# Mutations in an antibody Fv against a Marivivens SCP2 domain

The starting design is an antibody Fv modelled against a largely helical, methionine-rich face of an SCP2 sterol-binding domain-containing protein from Marivivens. All structures and binding effects here are computed predictions, not experimental findings.

Target: MTFEDNVAIIRKGTERASLSDTLKFDCGDDGCIVLGPEGVATADAPADCTIRISTDNLSKLLHGKLNPMTGVMMGKLKVSGNPAVAMKLGQLISQSL

Starting design: VH: QVQLVESGPALVKPTQTLTLTCSFSGFSLDSDDVGLSWIRQPPGKALEWLALIIPEDGKSYSSSLKTRLTISKDTSKSQVVLTMTNMDPVDTATYYCARLISLGGGRIYYLDLWGRGTLVTVSS VL: QPVLTQPPSASGTPGQRVTISCSGSSSDIRYFHISWYQQVPGTAPKLLIYGNNNRPSGVPDRFSGSKSATSASLAISGLQSEDEADYYCAATDFFLSPAVVFGGGTKLTVL

Predicted complex (target, then binder):
């Protein structure tokens, strides 16, 4: 799975949602995905919640192949900022898959 | 049949280390959606969560007790072990192990199966 | 990590409907899924409700759960004498250090 594949999944998962908060996936050298009121962007910008995660692990997370609790406990993802934003937007994305 | 059985000493002296074993059967601790947790309950008081272990060997502990707790597993024996150091009379409680299930891509969590518990009394 | 507050006691008479609340602290529980456990005195806790409102197989349909942004409720309709027990709500927080959080418990008396 590529970074661009993850961007497409996130865009589809949020295309009909009204977003008031911002969530960033920080995939390191591959880039950042920011979703919020103005849609989905691939720029490194500030967000209400940031999830630091590799491109491969983000793909697993989006496809339901990585449990978020397991991810945190095993150091595969790290959440900073407001975690309620991650739970809200993650639910929206998983419903579209 | 899915079962969880706690075992360990009924009596421990102050300052000693408590070792409890949870023996499980009817399922494997090898799936991303299963974990095993320890909970205690002092007589007449509320449930208190202690620790969690997952198949990947990730571990989490109660923040107030983390310096005293160690959780480990032996999958070849289908066992999870909890140790708690420096026992005190206030640690007198029934200790339960319970299975944690996750659903909905890790959004829903619950303890679907509990052992019968084992009473540990800490007294001189 | 959320703090879950329950009334220490509740009561009802056979046949009535009783509700037990589980309120979130300043931590927002709207995105957390609540589970409920029944503990008959002298026995281990037993799962009643998971995911706010789902009943596992074997739990009578007179037990039901609901949740709002700041609180959850367990409802018991057609109250029976065997429903006399302690009831706990719980949530799982996994953000900084994963934990299961229990409410303080509610002792239900059937009059």
């Amino acid at each position: 799975m590529t970074f661009e594949d993850n961007v497409a999944i996130i865009r589809k998962g949020t295309e009909r949602a009204s977003l008031s908060d911002t969530l960033k996936f920080d995939c390191g050298d591959d880039g950042c995905i920011v979703l919020g009121p103005e849609g989905v962007a691939t720029a490194d910008a500030p967000a209400d919640c940031t999830i630091r995660i590799s491109t491969d692990n983000l793909s697993k997370l989006l496809h339901g192949k990585l449990n978020p609790m397991t991810g945190v406990m095993m150091g595969k993802l790290k959440v900073s900022g407001n975690p309620a934003v991650a739970m809200k937007l993650g639910q929206l994305i998983s419903q579209s898959l | 049949q899915v079962q969880l059985v706690e075992s360990g000493p009924a009596l421990v002296k102050p300052t000693q280390t408590l070792t409890l074993t949870c023996s499980f059967s009817g399922f494997s601790l090898d799936s991303d959606d299963v974990g095993l947790s320890w909970i205690r309950q002092p007589p007449g008081k509320a449930l208190e969560w202690l620790a969690l272990i997952i198949p990947e060997d990730g571990k989490s502990y109660s923040s107030s007790l983390k310096t005293r707790l160690t959780i480990s597993k032996d999958t070849s024996k289908s066992q999870v072990v909890l140790t708690m150091t420096n026992m005190d009379p206030v640690d007198t409680a029934t200790y339960y192990c319970a299975r944690l299930i996750s659903l909905g891509g890790g959004r829903i969590y619950y303890l679907d199966l509990w052992g019968r518990g084992t009473l540990v009394t800490v007294s001189s | 990590q959320p703090v879950l507050t329950q009334p220490p006691s509740a009561s009802g008479t056979p046949g009535q409907r009783v509700t037990i609340s589980c309120s979130g602290s300043s931590s927002d529980i709207r995105y957390f899924h609540i589970s409920w456990y029944q503990q008959v005195p002298g026995t281990a806790p037993k799962l009643l409700i998971y995911g706010n409102n789902n009943r596992p197989s074997g739990v009578p349909d007179r037990f039901s759960g609901s949740k709002s942004a700041t609180s959850a409720s367990l409802a018991i309709s057609g109250l029976q004498s065997e429903d006399e027990a302690d009831y706990y709500c719980a949530a799982t927080d996994f953000f900084l250090s994963p934990a299961v959080v229990f409410g303080g418990g509610t002792k239900l008396t059937v009059l």

Numbering is sequential along each chain. Heavy-chain Asp32, Ser102 and Tyr109 hydrogen-bond to target Asn67, while heavy-chain Leu52, Ile54 and Glu56 in CDR-H2 cover target Met69, Thr70, Met73 and Met74. Light-chain Tyr31, Phe32, Phe94 and Phe95 surround target Met87. Each mutant is compared with its parent, the best design up to that point.

## Heavy-chain Ser102Thr

The Ser102Thr mutant is predicted to be a much poorer binder. The CDR-H3 serine hydrogen-bonds to target Asn67, and the mutant has no reliable pose. Threonine keeps the hydroxyl, so its extra methyl group may be what fits badly.

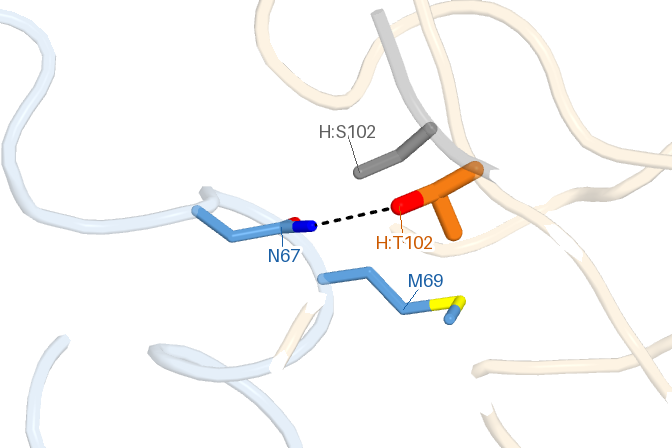
Heavy-chain Ser102Thr beside target Asn67 and Met69, with the old side chain gray, the new one orange and target residues blue. In every panel, a dashed line is a polar contact in that particular model; the discussion ignores those that don't recur across predictions.

## Light-chain Thr92Trp + Phe94Ser

Predicted binding under Thr92Trp + Phe94Ser is impaired. In the parent, Phe94 rests against target Pro68, Met69 and Met87, and Thr92 grazes Met69. The mutant's placement is uncertain; either lost aromatic packing or crowding by tryptophan could be responsible.

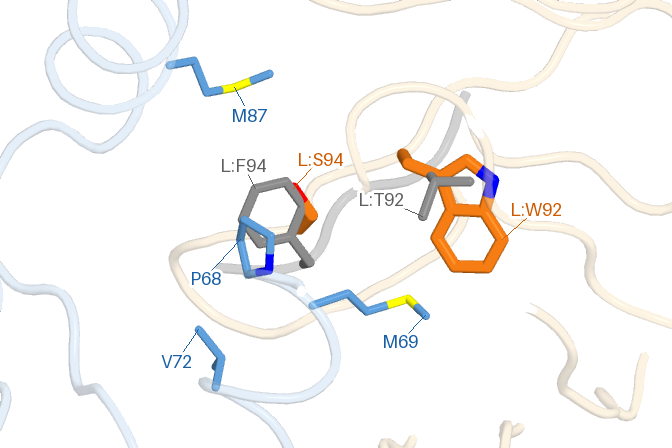
Light-chain Thr92Trp + Phe94Ser with target Pro68, Met69, Val72 and Met87.

## Heavy-chain Lys59Asp

For Lys59Asp, the computed result is a large loss relative to the parent. Lysine only brushes target Met73 and the mutant lacks a dependable pose, so contacts do not explain the cost of this charge reversal.

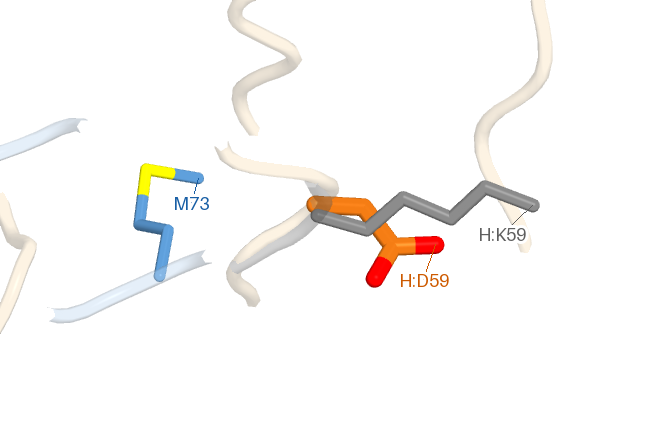
Heavy-chain Lys59Asp overlaid on the parent's pose, near target Met73.

## Heavy-chain Asp32Tyr

Asp32Tyr gives a poorer predicted binder. The CDR-H1 aspartate hydrogen-bonds to target Thr70 and the backbone of target Asn67. No clear pose emerges for tyrosine, whose ring may be too bulky for this polar site.

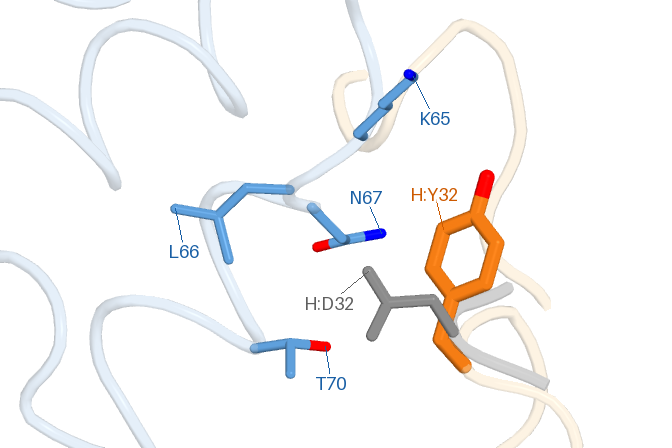
Heavy-chain Asp32Tyr with target Lys65, Leu66, Asn67 and Thr70.

## Heavy-chain Asp57Ile

Modelled binding under Asp57Ile is severely impaired. Aspartate makes only marginal contact with target Met74, and the mutant cannot be placed reliably. A beta-branched residue may disturb the shape of CDR-H2.

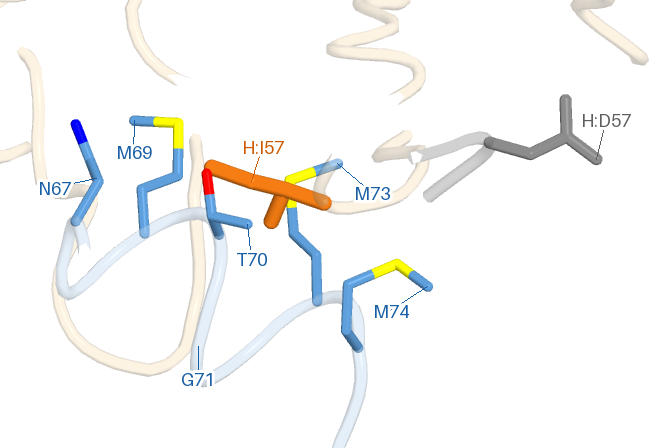
Heavy-chain Asp57Ile overlaid on the parent's pose, near target Thr70, Met73 and Met74.

## Heavy-chain Lys59Tyr + Gly106Tyr

For Lys59Tyr + Gly106Tyr, the prediction is a large loss. Lys59 skims target Met73, and Gly106 skims target Asn67 and Pro68. Aromatic rings may not fit there, but the mutant's pose is unresolved and the two effects cannot be separated.

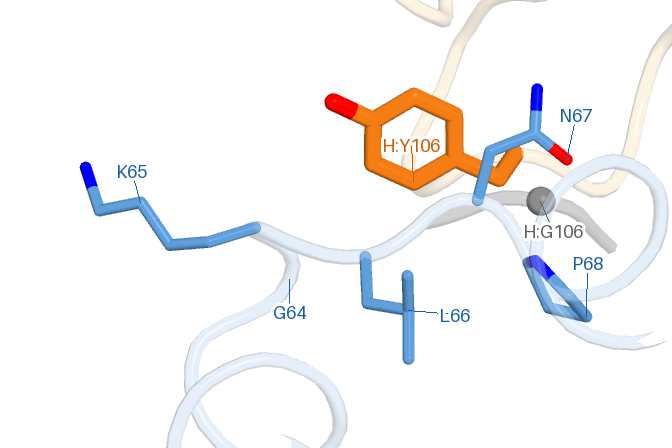
Heavy-chain Gly106Tyr beside target Gly64 through Pro68.

## Heavy-chain Asp32Gln + Tyr109Ile

Asp32Gln + Tyr109Ile is predicted to be a roughly equivalent binder, and the parent is retained. Gln32 loses the hydrogen bonds to target Asn67 and Thr70. Ile109 keeps tyrosine's contact with target Met69 but not its bond to Asn67, and light-chain Pro98 leaves target Met69. These polar bonds appear dispensable, unless the mutations offset each other.

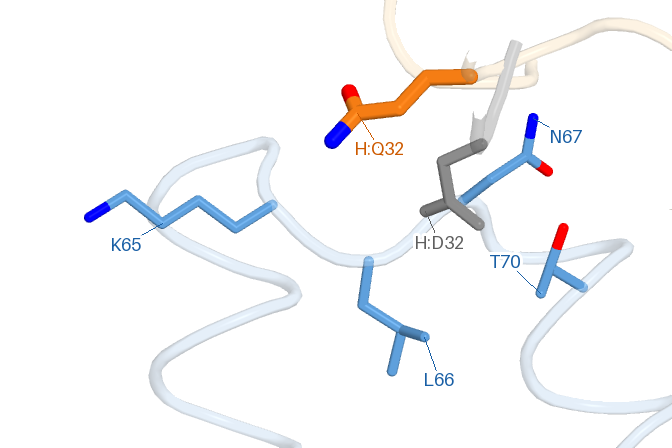
Heavy-chain Asp32Gln with target Lys65, Leu66, Asn67 and Thr70.

## Light-chain Ser97Asp

Predicted binding under Ser97Asp is improved, and the mutation is carried forward. Neither residue at this CDR-L3 position contacts the target consistently, so direct contacts do not account for the gain.

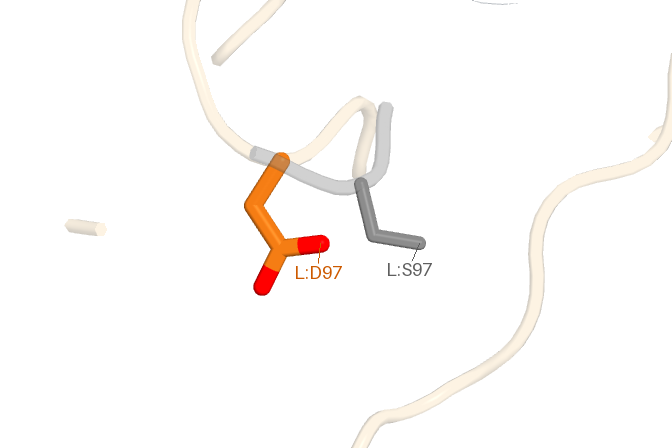
Light-chain Ser97Asp, with no target residue near enough to draw.

## Heavy-chain Glu56Leu + Lys59Met

For Glu56Leu + Lys59Met, the computed result is a steep loss. Glu56 lies against target Thr70 and Met74, with Lys59 at the edge of target Met73. The mutant has no trustworthy pose. Despite the nonpolar surface nearby, CDR-H2 may need one or both charged residues.

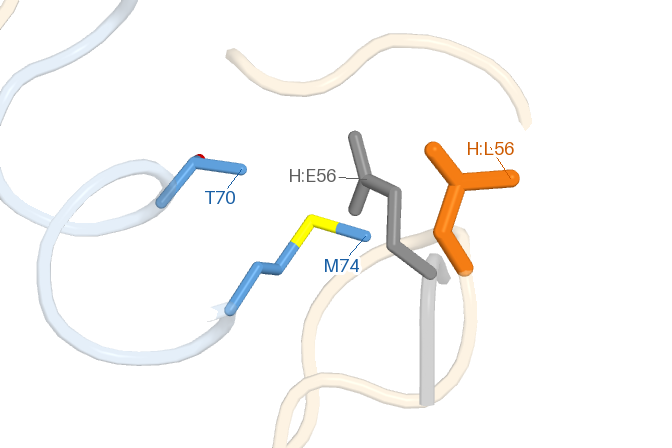
Heavy-chain Glu56Leu with target Thr70 and Met74.

## Heavy-chain Gly58Lys + Gly106Ser

Gly58Lys + Gly106Ser is expected to be a far weaker binder. Gly58 lightly touches target Met73 and Met74, as Gly106 does target Asn67 and Pro68. The mutant's placement is unclear. Either new side chain could crowd the interface or restrict its loop.

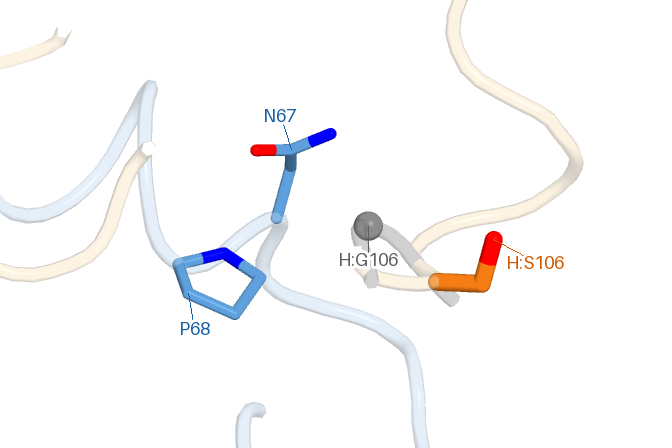
Heavy-chain Gly106Ser overlaid on the parent's pose, near target Asn67 and Pro68.

## Heavy-chain Ser60Val + light-chain Tyr31His + Phe32Tyr + Phe95Ser

Modelled binding under these four mutations is strongly impaired. In the parent, all three light-chain rings contact target Met87, Phe95 also reaches target Val79 and Pro83, and heavy-chain Ser60 grazes target Met73. The mutant has no settled pose. Reduced nonpolar cover is a plausible cause, though no mutation is isolated.

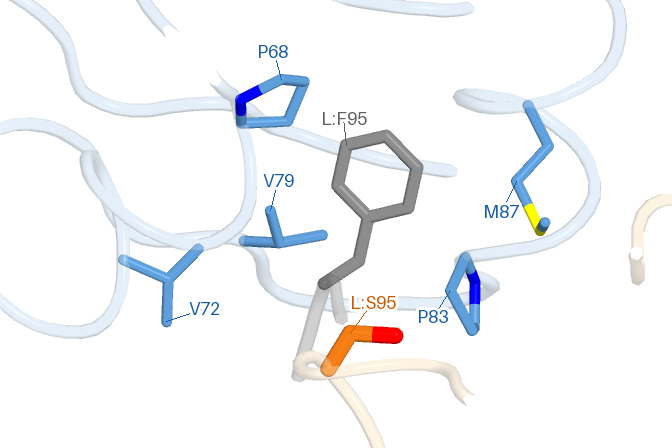
Light-chain Phe95Ser overlaid on the parent's pose, near target Val79, Pro83 and Met87.

## Heavy-chain Pro55Ser + Arg107Trp

For Pro55Ser + Arg107Trp, the prediction is a gain over the parent, and both are kept. Arg107 has no stable contact in this parent, whereas tryptophan lies against target Pro68 and Gly90. Lacking a side chain, that glycine may leave room for the flat indole ring. Ser55 just reaches target Thr70, where proline makes no lasting contact.

Elsewhere, heavy-chain Asp32 gains packing and a hydrogen bond with target Thr70, and light-chain Tyr31 meets target Gln91. CDR-H2 gives up some packing on target Thr70, Met73 and Met74. Neither mutation can take sole credit.

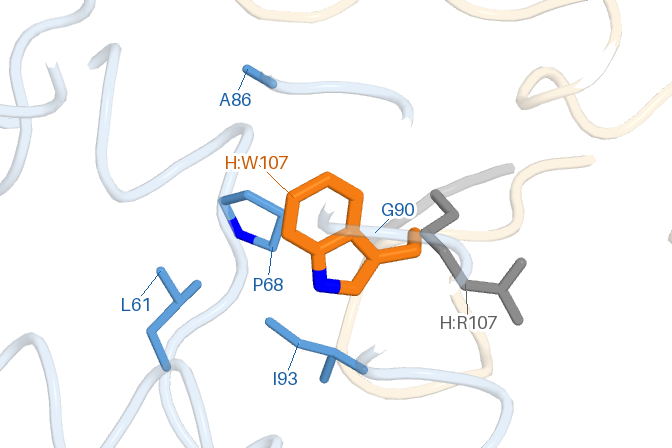
Heavy-chain Arg107Trp with target Leu61, Pro68, Ala86, Gly90 and Ile93.

## Heavy-chain Trp107Arg + light-chain Thr92Val

Trp107Arg + Thr92Val gives a much poorer predicted binder. Arginine trades the packing on target Pro68 and Gly90 for a hydrogen bond to target Ser94, while valine meets target Met69 more fully than threonine does. Heavy-chain Asp32 loses its bond to target Thr70, and light-chain Tyr31 and Phe94 leave target Gln91 and Met87, respectively. This suggests that tryptophan matters, although valine may contribute to the loss.

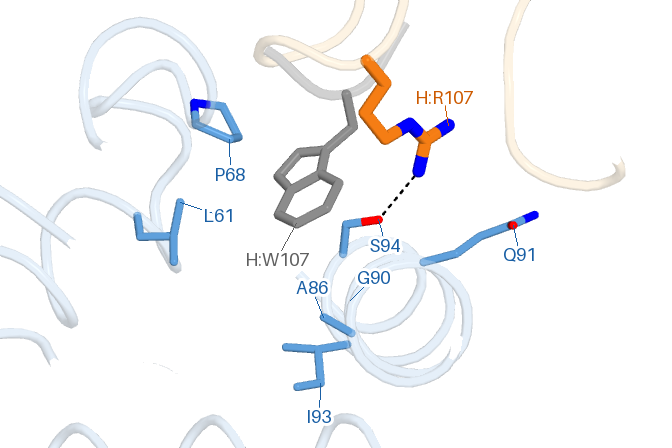
Heavy-chain Trp107Arg with target Pro68, Gly90, Ile93 and Ser94.

## Heavy-chain Tyr109Leu + light-chain Phe32Met

Computed binding under Tyr109Leu + Phe32Met is improved, and this mutant becomes the parent. Leucine drops the hydrogen bond to target Asn67 and loosens contact with target Met69. Methionine touches target Met87 more lightly than phenylalanine does, and heavy-chain Asp32 loses packing against target Thr70. These thinner contacts leave the gain unexplained.

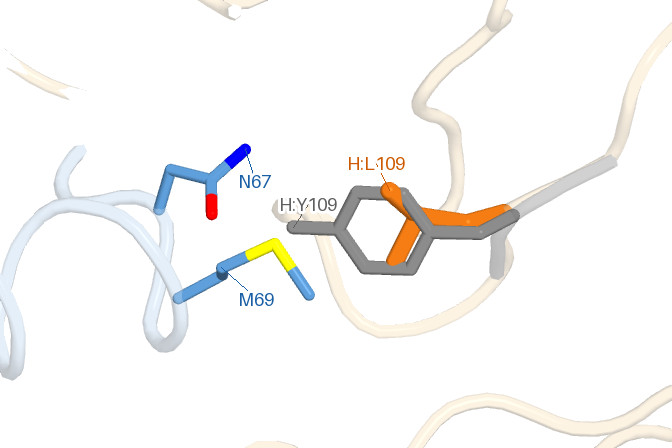
Heavy-chain Tyr109Leu with target Asn67 and Met69.

## Heavy-chain Ile54Leu

For Ile54Leu, the modelled result is a gain over the parent, and leucine is retained. Isoleucine contacts target Thr70, while leucine reaches target Met69 as well. Moving the branch point outward probably fits this surface better at the same side-chain size.

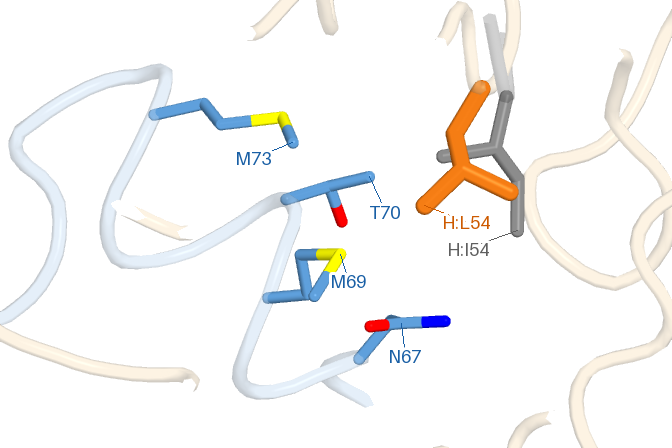
Heavy-chain Ile54Leu with target Asn67, Met69, Thr70 and Met73.

## Heavy-chain Asp57Leu + light-chain Arg30His

Asp57Leu + Arg30His is predicted to be a weaker binder. Leucine sits more firmly against target Met74 than aspartate does, but histidine loses arginine's salt bridge to target Asp21, and heavy-chain Trp107 leaves target Met87. The lost charge pair may matter, as may removing Asp57, given the Asp57Ile result.

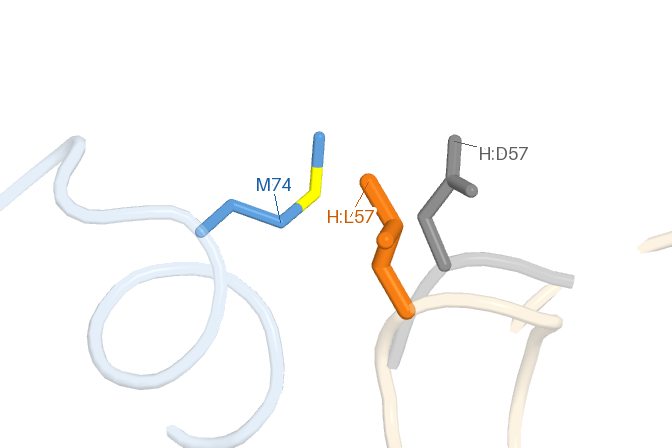
Heavy-chain Asp57Leu beside target Met74.

## Heavy-chain Gly58Asn + light-chain Asp28Ser + Thr92Ile + Phe95Leu

Predicted binding under these four mutations is improved, and all are kept. Where heavy-chain Gly58 only brushes target Met73, asparagine spans target Thr70, Met73 and Met74. Light-chain Leu95 keeps phenylalanine's contacts with target Val79, Ala86 and Met87, exchanging target Val72 for Pro83, and light-chain Leu96 gains target Val79.

Light-chain Ser28 loses aspartate's contact with target Ala84. Light-chain Ile92, like threonine, only grazes target Met69, which heavy-chain Leu52 no longer covers. The added packing may outweigh these losses, but individual contributions are unknown.

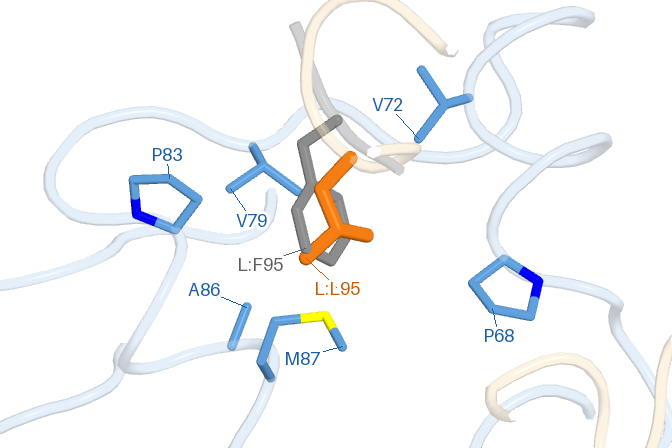
Light-chain Phe95Leu with target Val72, Val79, Pro83, Ala86 and Met87.

## The final design and what the predictions favor

This last mutant is the best overall, with a confidently modelled interface and far better predicted binding than the starting design. It carries heavy-chain Ile54Leu + Pro55Ser + Gly58Asn + Arg107Trp + Tyr109Leu and light-chain Asp28Ser + Phe32Met + Thr92Ile + Phe95Leu + Ser97Asp.

Final design: VH: QVQLVESGPALVKPTQTLTLTCSFSGFSLDSDDVGLSWIRQPPGKALEWLALILSEDNKSYSSSLKTRLTISKDTSKSQVVLTMTNMDPVDTATYYCARLISLGGGWILYLDLWGRGTLVTVSS VL: QPVLTQPPSASGTPGQRVTISCSGSSSSIRYMHISWYQQVPGTAPKLLIYGNNNRPSGVPDRFSGSKSATSASLAISGLQSEDEADYYCAAIDFLLDPAVVFGGGTKLTVL

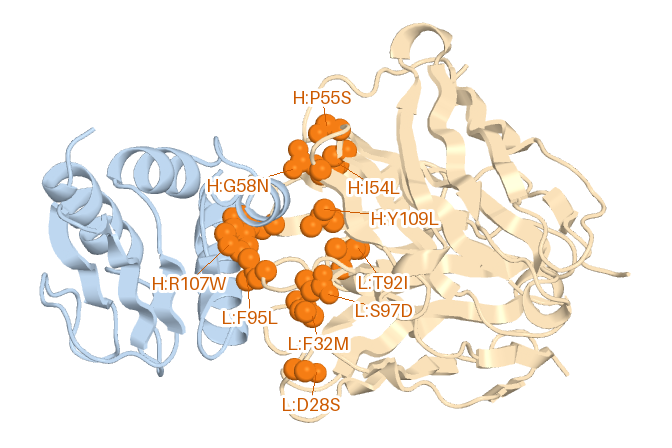
The final complex, with the target pale blue, the binder pale orange and side chains that differ from the start as orange spheres.

The predictions favor well-fitted nonpolar side chains across this face. Heavy-chain Trp107 spreads a large ring over target Leu61, Pro68, Met87, Gly90 and Ile93, while heavy-chain Leu54 and Leu109 meet target Met69. Light-chain Tyr31, Phe94 and Leu95 surround target Met87, with light-chain Leu96 and Pro98 extending the cover to target Val79, Pro83 and Met73.

Small polar residues suit target Asn67 and Thr70: heavy-chain Ser102 and Asp32 supply hydrogen bonds, and heavy-chain Asn58 adds packing. Light-chain Asp97 is favored without direct contact; it and heavy-chain Leu54 are the only gains isolated by single mutations.

The predictions disfavor threonine at heavy-chain 102, tyrosine at heavy-chain 32, and the tested replacements of heavy-chain Asp57 and Lys59, marginal though their contacts are. Combined mutants also caution against enlarging heavy-chain Gly106 or placing serine at light-chain 94 or 95.